Client: Which surface does this nanobody cover on its target, an L,D-TPase catalytic domain-containing protein?

The target sequence is: MFPRLAFAIAVAAGSILVGSPAQAAPEVVAFSGNYPSGTIVVRTNERRLYLVLGDGSAMRYKVGVGRAGKQWAGVSRVDGKYTYPAWAPPPEIRRDKPSLPEVIPGGSPHNPMGVAALTLTGGEYAIHGTNSPKSIGGFVSYGCIRMYNQDIADLYQRVQVGTPVVVQ

The starting nanobody is: QVQLVESGGGLVQPRGSLRLSCAASGFTIKGYRMSWYRQAPGKEREMVSTIHSSLFIMNYSDSVKGRFTISRDNAKNTVYLHMNSLKPEDTAVYYCNAYRGDESPWGQGTQVTVSS

This is the structural model for those sequences.
């Protein structure tokens, strides 16, 4: 008849946190890339950013990436970190959206950089927050990598100037 | 030879304005992050403002936000710092810097003195 015990739940220390708190936190996933710990890997087709942890895992973030014709690949490094940066629309964006102001102050709800930016060597691209969270997970930008503001704030605390970045 | 030359410094009254220029030669500033730094007597050199090449992300230290504006003119190979509402604490030698990860040339500096 039964004697099936439902579970053998090992009662370890009982409390420590398994599965809590997951609020806005990136997801830790298995990651088989051959990258040093602390490397940022952006997989454009997946619309995902991975921060390599060095134990066969990475922290995974959902991102918005370049639209068709604006995607790029390469190796770079973080060369600057800024909270609430000011922004001026580049000429390409201004041609597409001529009503944009000449400069958008940092912290403005209209600033597309959101709460933070990690700028990359070469001067063309950044990983940054957003003022348009519905765009996250899409092929939407002129080439920069967009994150939810809570996600870029989390990533910002984990990386430093000099952090390697691979975009593929 | 790679060179950055700052100019436009001088003596100015409080609440006055100055425009600093940083002219590059031996390389093009296109592709470089351009920055202004300053060093007051007895203090460490500090970042004042930064402007990125193609992104046009600009950053300012808290002490100059709203008063200073960085800009660049790639056709003239020059970066500017427009300084308004100057204060005695803005007195320093101002340096221009170009950065692309593999090179980081500095200018010789230009003195700005705001009378007290």
């Amino acid at each position: 008849m039964f004697p099936r015990l439902a579970f053998a739940i090992a009662v370890a220390a009982g409390s420590i946190l398994v599965g809590s708190p997951a609020q806005a936190a990136p997801e830790v996933v298995a990651f088989s890339g051959n990258y040093p710990s602390g490397t940022i890997v952006v997989r454009t087709n997946e619309r995902r950013l991975y921060l390599v942890l060095g134990d066969g895992s990475a922290m995974r973030y959902k991102v918005g990436v370049g639209r068709a014709g604006k995607q790029w690949a390469g190796v770079s490094r973080v060369d600057g970190k800024y909270t609430y940066p000011a922004w001026a629309p580049p000429p390409e964006i201004r041609r597409d959206k001529p009503s944009l102001p000449e400069v958008i102050p940092g912290g403005s709800p209209h600033n597309p950089m959101g709460v933070a930016a990690l700028t990359l060597t070469g001067g063309e691209y950044a990983i940054h927050g957003t003022n348009s969270p519905k765009s996250i997970g899409g092929f939407v930008s002129y080439g920069c990598i967009r994150m939810y503001n809570q996600d870029i704030a989390d990533l910002y605390q984990r990386v430093q100037v000099g952090t390697p970045v691979v975009v593929q | 030879q790679v060179q950055l030359v700052e100019s436009g410094g001088g003596l100015v009254q409080p609440r006055g304005s100055l425009r600093l220029s940083c002219a590059a030669s031996g390389f093009t500033i296109k592709g470089y992050r351009m920055s202004w730094y300053r060093q007051a007597p007895g203090k460490e050199r500090e970042m004042v403002s930064t402007i990125h090449s193609s992104l046009f992300i600009m950053n300012y230290s808290d002490s100059v936000k709203g008063r200073f504006t960085i800009s660049r003119d790639n056709a003239k190979n020059t970066v500017y710092l427009h300084m308004n509402s100057l204060k005695p604490e803005d007195t320093a030698v101002y340096y221009c810097n170009a950065y692309r990860g593999d090179e980081s040339p500095w200018g010789q500096g230009t003195q700005v003195t705001v009378s007290s």

Consultant: It covers a target loop from Pro85 to Pro91, a stretch from Gly123 to Ala126, and strand residues including Asp79, Tyr82 and Thr119. The binder's CDR2, residues 52 to 59 in sequential numbering, makes most of the contacts, and Arg33 joins from CDR1. All structures and binding outcomes here are computed, and none has been checked by experiment.

Client: What happens with isoleucine in place of the binder's Arg33 and lysine in place of Phe56?

Consultant: Predicted affinity decreases. Arg33 ordinarily hydrogen bonds to the backbone of target Asp79, while Phe56 lies against Ala88, Pro90 and Pro91. The variant has no reliable placement on the target. Losing a hydrogen bond donor or putting charge beside nonpolar residues could each be responsible.

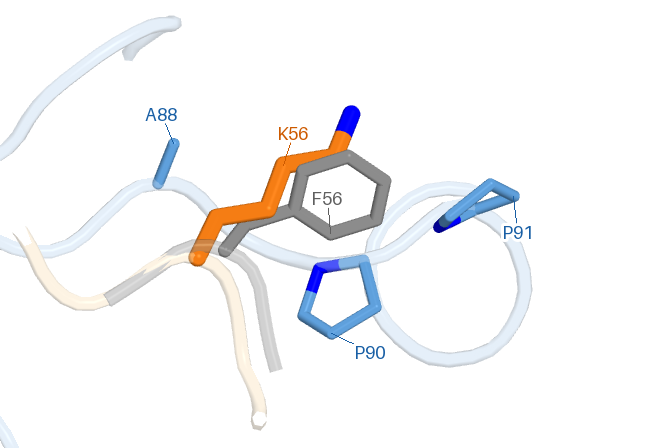
Lysine in place of Phe56 near target Ala88, Pro90 and Pro91, with the old side chain gray, the new one orange and target residues blue. Here and below, any dashes link polar atoms that lie close in one sampled model; the text goes by what most predictions agree on, which may be fewer bonds.

Client: And leucine in place of Tyr99, in CDR3?

Consultant: This is expected to be a weaker binder. Tyr99 only grazes target Asp79, yet with leucine the binding position becomes uncertain. So light a contact does not explain the loss.

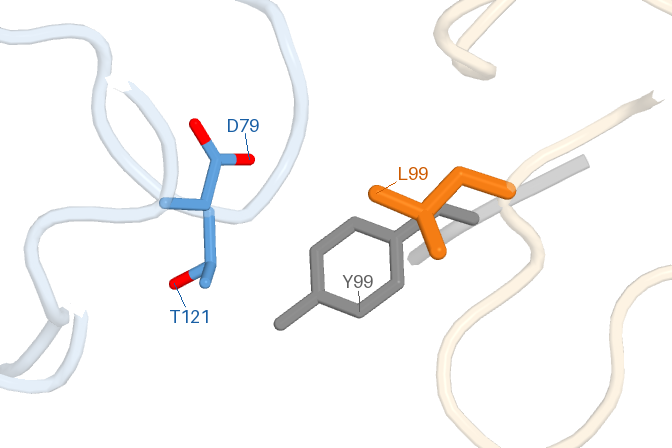
Leucine in place of Tyr99, with target Asp79 and Thr121.

Client: How about valine in place of Ser54, with tryptophan in place of Tyr99?

Consultant: Predicted affinity is about the same, so the starting design remains the current lead. Valine touches target Gly123 and Glu124 but lacks serine's backbone hydrogen bond to Gly123, and the binder's Ser53 loses contact there too. Tryptophan finds no consistent partner. The changes may each be neutral or may offset one another.

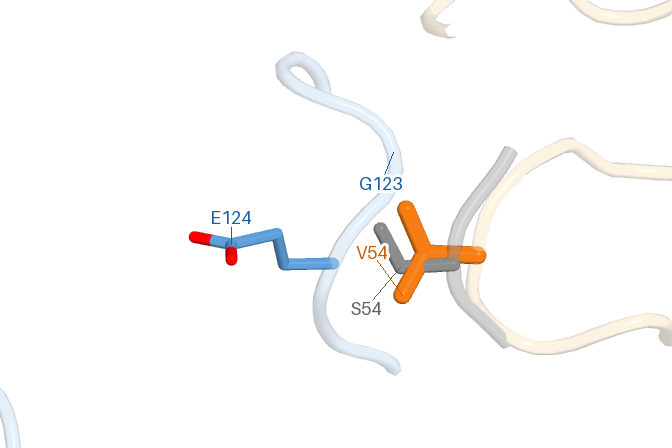
Valine in place of Ser54, beside target Gly123 and Glu124.

Client: What about leucine in place of Arg33 and serine in place of Phe56?

Consultant: The pair is expected to reduce affinity, and the complex cannot be modelled with confidence. Leucine cannot reproduce arginine's hydrogen bond to target Asp79, and serine offers little surface to the target's prolines. Again, neither change can be singled out.

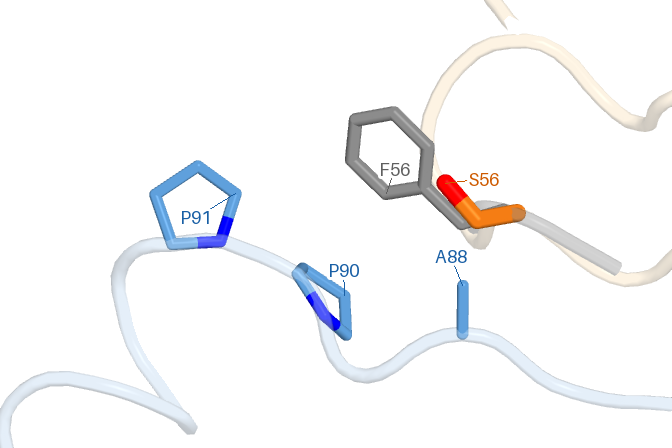
Serine in place of Phe56, near target Ala88, Pro90 and Pro91.

Client: Suppose there is tyrosine in place of Phe56 and isoleucine in place of Met58?

Consultant: Predicted affinity increases, and this variant becomes the current lead. Tyrosine keeps the backbone hydrogen bond to target Ala88 and the ring contacts with Ala88, Pro90 and Pro91. Isoleucine keeps the backbone bond to Ala86 and rests against Ala86 and Val103, whereas methionine reaches Trp87, Ala88 and Val103. The binder's Leu55 gains contact with Thr119, while Ser53 and Ser54 loosen from Gly123. Branched isoleucine may favor the extended backbone that pairs with the target loop, but the credit belongs to both changes together.

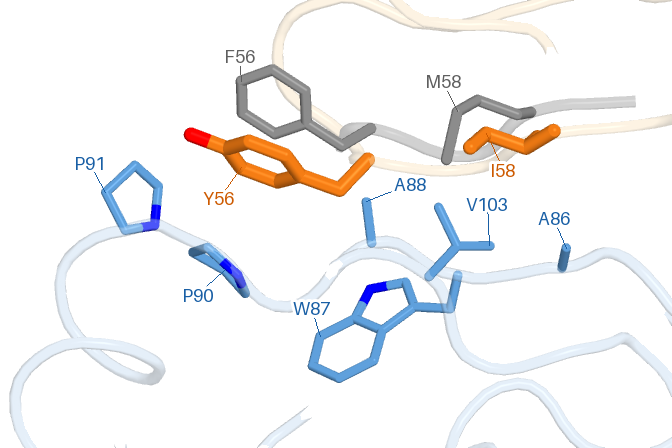
Tyrosine in place of Phe56 and isoleucine in place of Met58, with target Ala86, Trp87, Ala88, Pro90, Pro91 and Val103.

Client: On that lead, what does tyrosine in place of Ile57 do?

Consultant: It is expected to reduce affinity sharply. Ile57 sits against target Met113, and with tyrosine no dependable binding arrangement emerges. The space probably suits a compact nonpolar side chain better than a long, rigid ring with a hydroxyl.

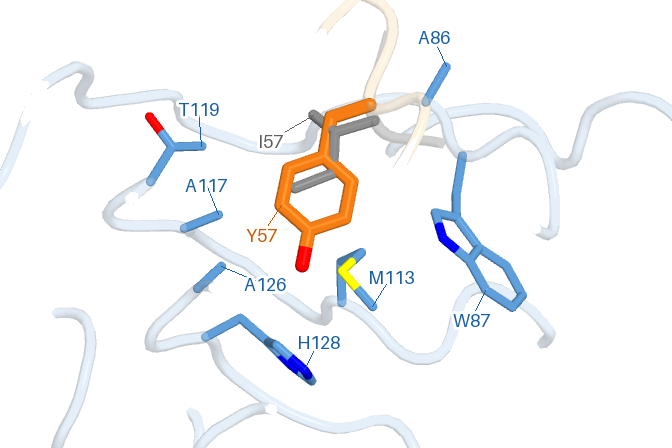
Tyrosine in place of Ile57, with target Trp87, Met113, Thr119 and their neighbors.

Client: And tyrosine in place of Ile58?

Consultant: That is expected to be a much weaker binder. Ile58 pairs its backbone with target Ala86 and touches Val103, while the tyrosine variant cannot be placed reliably. A bulky ring may disturb the close approach that backbone pairing needs.

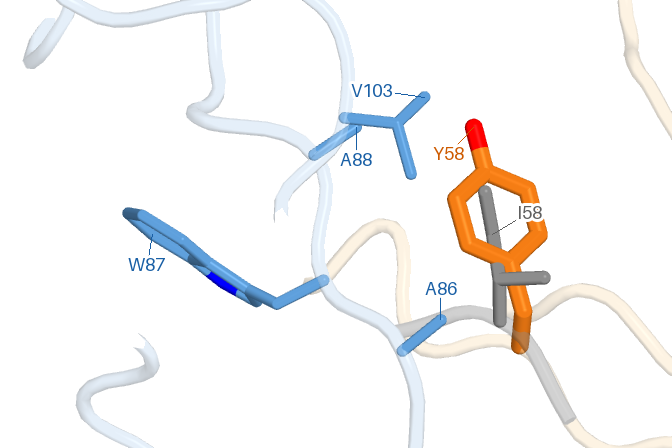
Tyrosine in place of Ile58, near target Ala86, Trp87, Ala88 and Val103.

Client: What comes of glycine in place of Arg33 and leucine in place of Ile57?

Consultant: Predicted affinity decreases. In the current lead, Arg33 forms a salt bridge with target Asp79 and hydrogen bonds to its backbone and to Tyr82. Glycine supplies none of this. Leucine keeps the Met113 contact and adds Tyr82 and Pro85, while the binder's His52 shifts toward Gly123 and Ser54 hydrogen bonds to that glycine's backbone. Losing arginine is a plausible cause, though leucine may contribute.

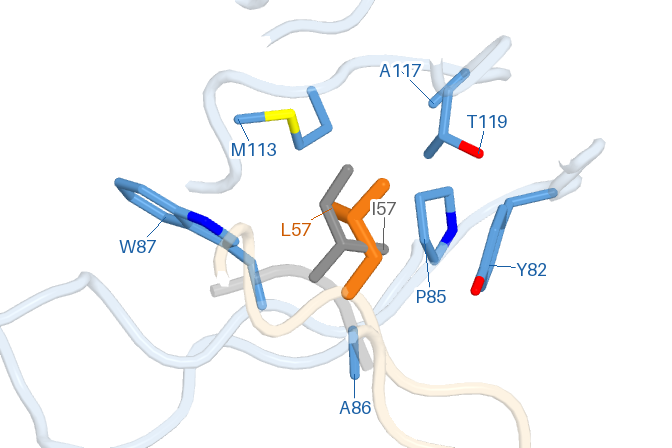
Leucine in place of Ile57, with target Tyr82, Pro85, Met113 and their neighbors.

Client: What about lysine in place of Ser54?

Consultant: This change is expected to enhance affinity, and it joins the current lead. Serine only brushes target Gly123 and Glu124, whereas lysine lies along Glu124 and forms a salt bridge with it. Both the longer reach and the complementary charge could help.

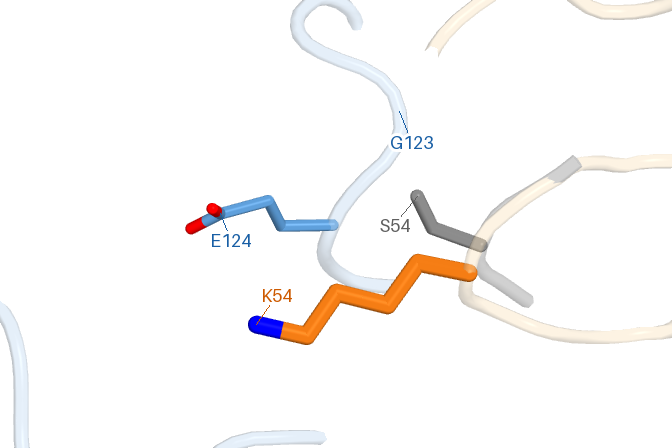
Lysine in place of Ser54, beside target Gly123 and Glu124.

Client: And asparagine in place of His52?

Consultant: Predicted affinity increases greatly, making this the current lead. Histidine hydrogen bonds to target Tyr82 and presses against Tyr82 and Thr119, while asparagine only skims Thr119 and Gly123. The gains appear nearby: the binder's Lys54 meets Gly123, and Leu55 forms a backbone hydrogen bond with Gly123 and reaches Cys144. The smaller residue may let CDR2 settle more favorably, even though the Arg33 salt bridge, Leu55's contact with Thr119 and Ile58's with Val103 disappear.

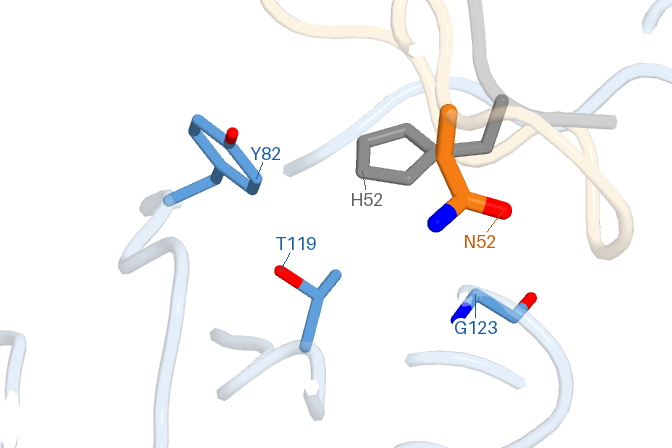
Asparagine in place of His52, with target Tyr82, Thr119 and Gly123.

Client: How does glycine in place of Tyr56 fare?

Consultant: It is expected to be a weaker binder. The backbone hydrogen bond to target Ala88 survives, but the side-chain contact goes, and the binder's Leu55 loses its Gly123 bond and Cys144 contact. Arg33 and Tyr99 engage Asp79 more, evidently without compensating. The ring may both cover the target and steady CDR2, which glycine leaves more flexible.

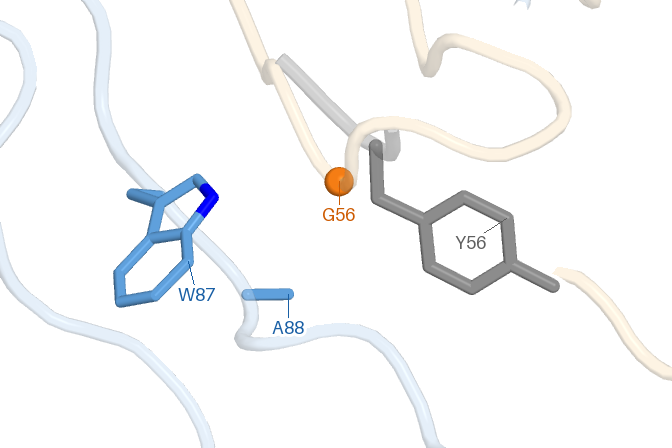
Glycine in place of Tyr56, beside target Trp87 and Ala88.

Client: What about valine in place of Ser53?

Consultant: Predicted affinity decreases steeply. Serine lightly touches target Gly122 and Gly123. Valine sits more firmly against Gly123, and the binder's Lys54 even gains a backbone hydrogen bond there, so the contacts do not account for the result. A small polar residue may suit the shape of CDR2 better.

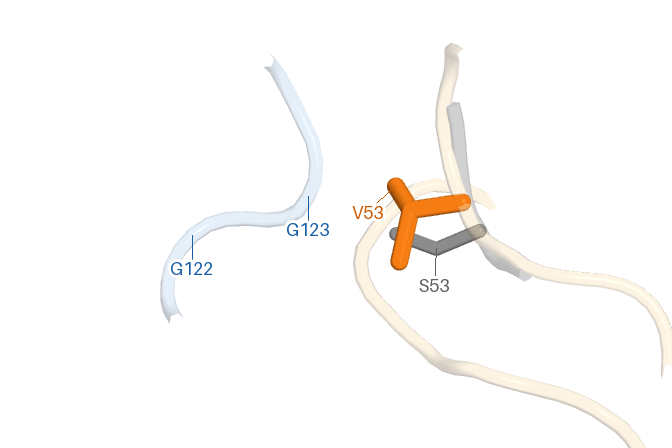
Valine in place of Ser53, near target Gly122 and Gly123.

Client: And valine in place of Ile58?

Consultant: This is expected to reduce affinity substantially. Valine is just one carbon smaller and keeps both the backbone hydrogen bond and the contact with target Ala86. The contacts leave the drop unexplained, but branching alone is apparently not enough here.

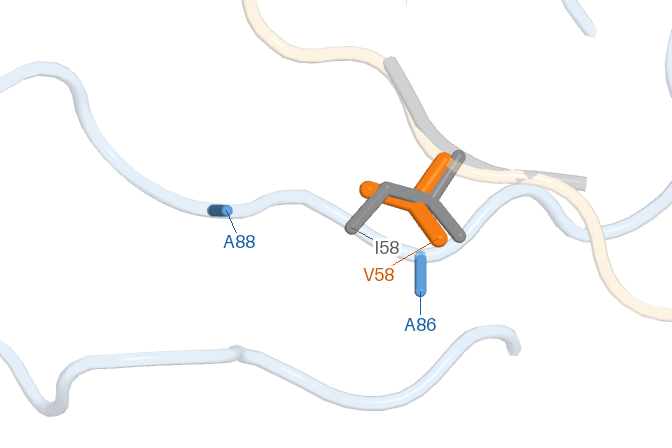
Valine in place of Ile58, beside target Ala86 and Ala88.

Client: What does tyrosine in place of Lys54 do?

Consultant: Predicted affinity is essentially unchanged, and the current lead keeps lysine. Both residues lie against target Gly123 and Glu124, although with tyrosine the binder's Leu55 loses its backbone bond to Gly123. Lysine shows no salt bridge in this lead, so covering that surface may matter more than charge.

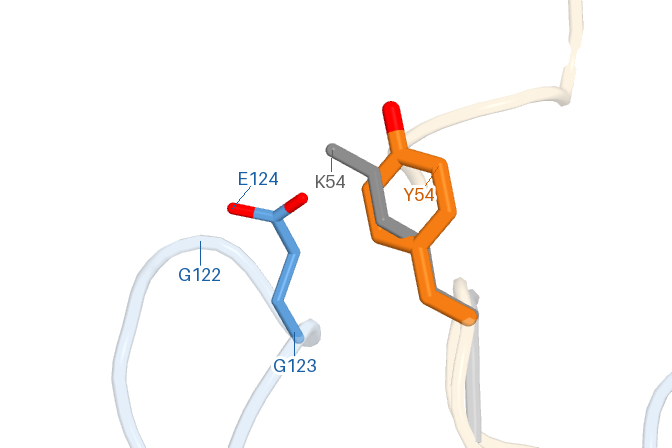
Tyrosine in place of Lys54, with target Gly122, Gly123 and Glu124.

Client: How about leucine in place of Ser53, with serine in place of Asn59?

Consultant: The variant is expected to be a far weaker binder. Leucine loses serine's light contact with target Gly122 and Gly123, while Ser59 still touches Tyr82 as asparagine does. The binder's Leu55 loses its Gly123 bond and Cys144 contact, and Ile57 leaves Thr119, although Arg33 regains its salt bridge and Ile58 meets Val103. Given the valine result, position 53 is a reasonable suspect, but the effect of Ser59 cannot be separated.

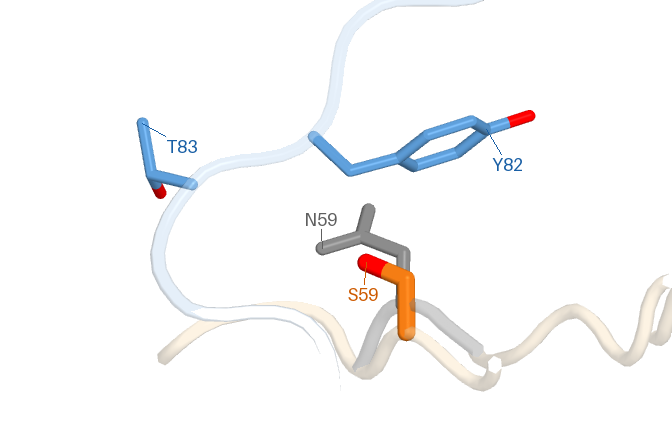
Serine in place of Asn59, near target Tyr82 and Thr83.

Client: And lysine in place of Gly31, with glycine in place of Tyr56?

Consultant: Predicted affinity decreases by a wide margin. Gly31 has no consistent target contact, and lysine merely brushes target Gly122. Gly56 keeps the backbone bond to Ala88 but loses the ring's contact, and the binder's Leu55 again loses its Gly123 bond. Since Gly56 alone costs less, lysine seems to add a penalty in this combination, for reasons the contacts do not reveal.

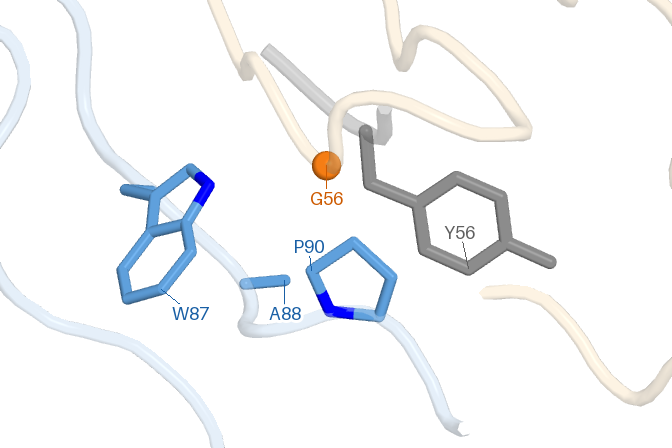
Glycine in place of Tyr56, with target Trp87, Ala88 and Pro90.

Client: Which design is best overall?

Consultant: The current lead, which carries Asn52, Lys54, Tyr56 and Ile58. It is expected to be a much stronger binder than the starting nanobody, and its interface is modelled with confidence.

Its sequence is: QVQLVESGGGLVQPRGSLRLSCAASGFTIKGYRMSWYRQAPGKEREMVSTINSKLYIINYSDSVKGRFTISRDNAKNTVYLHMNSLKPEDTAVYYCNAYRGDESPWGQGTQVTVSS

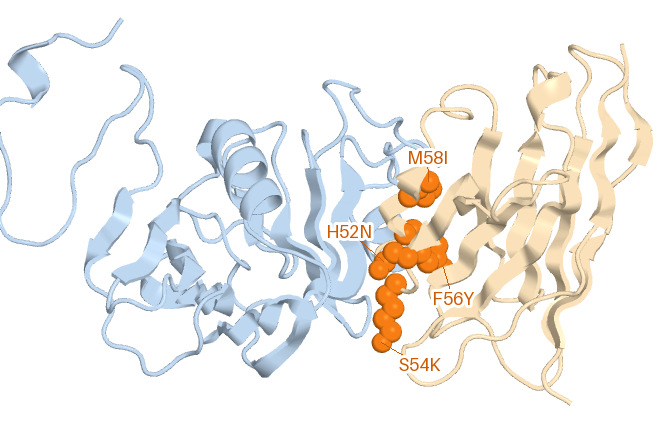
The whole final complex, with the target pale blue, the binder pale orange and side chains that differ from the start as orange spheres.

Client: So what does this target want from a binder?

Consultant: The predictions favor a CDR2 whose backbone hydrogen bonds to the target's Ala86, Trp87, Ala88 and Gly123. On the binder, Leu55 supplies nonpolar contact from Glu124 to Ala126 and at Cys144, an aromatic ring at 56 covers Ala88, and Ile57 fits against Pro85, Met113 and Thr119. Isoleucine is favored at 58, asparagine over histidine at 52, and serine at 53. Position 54 accepts lysine or tyrosine along Glu124. Arg33 by Asp79 and Asn59 by Tyr82 seem worth keeping, though neither is changed alone.

The predictions disfavor tyrosine at 57 or 58, valine at 58, glycine at 56, branched nonpolar residues at 53 and leucine at 99. Extra contacts do not ensure higher predicted affinity, so judge each side chain by how the whole of CDR2 sits against the target.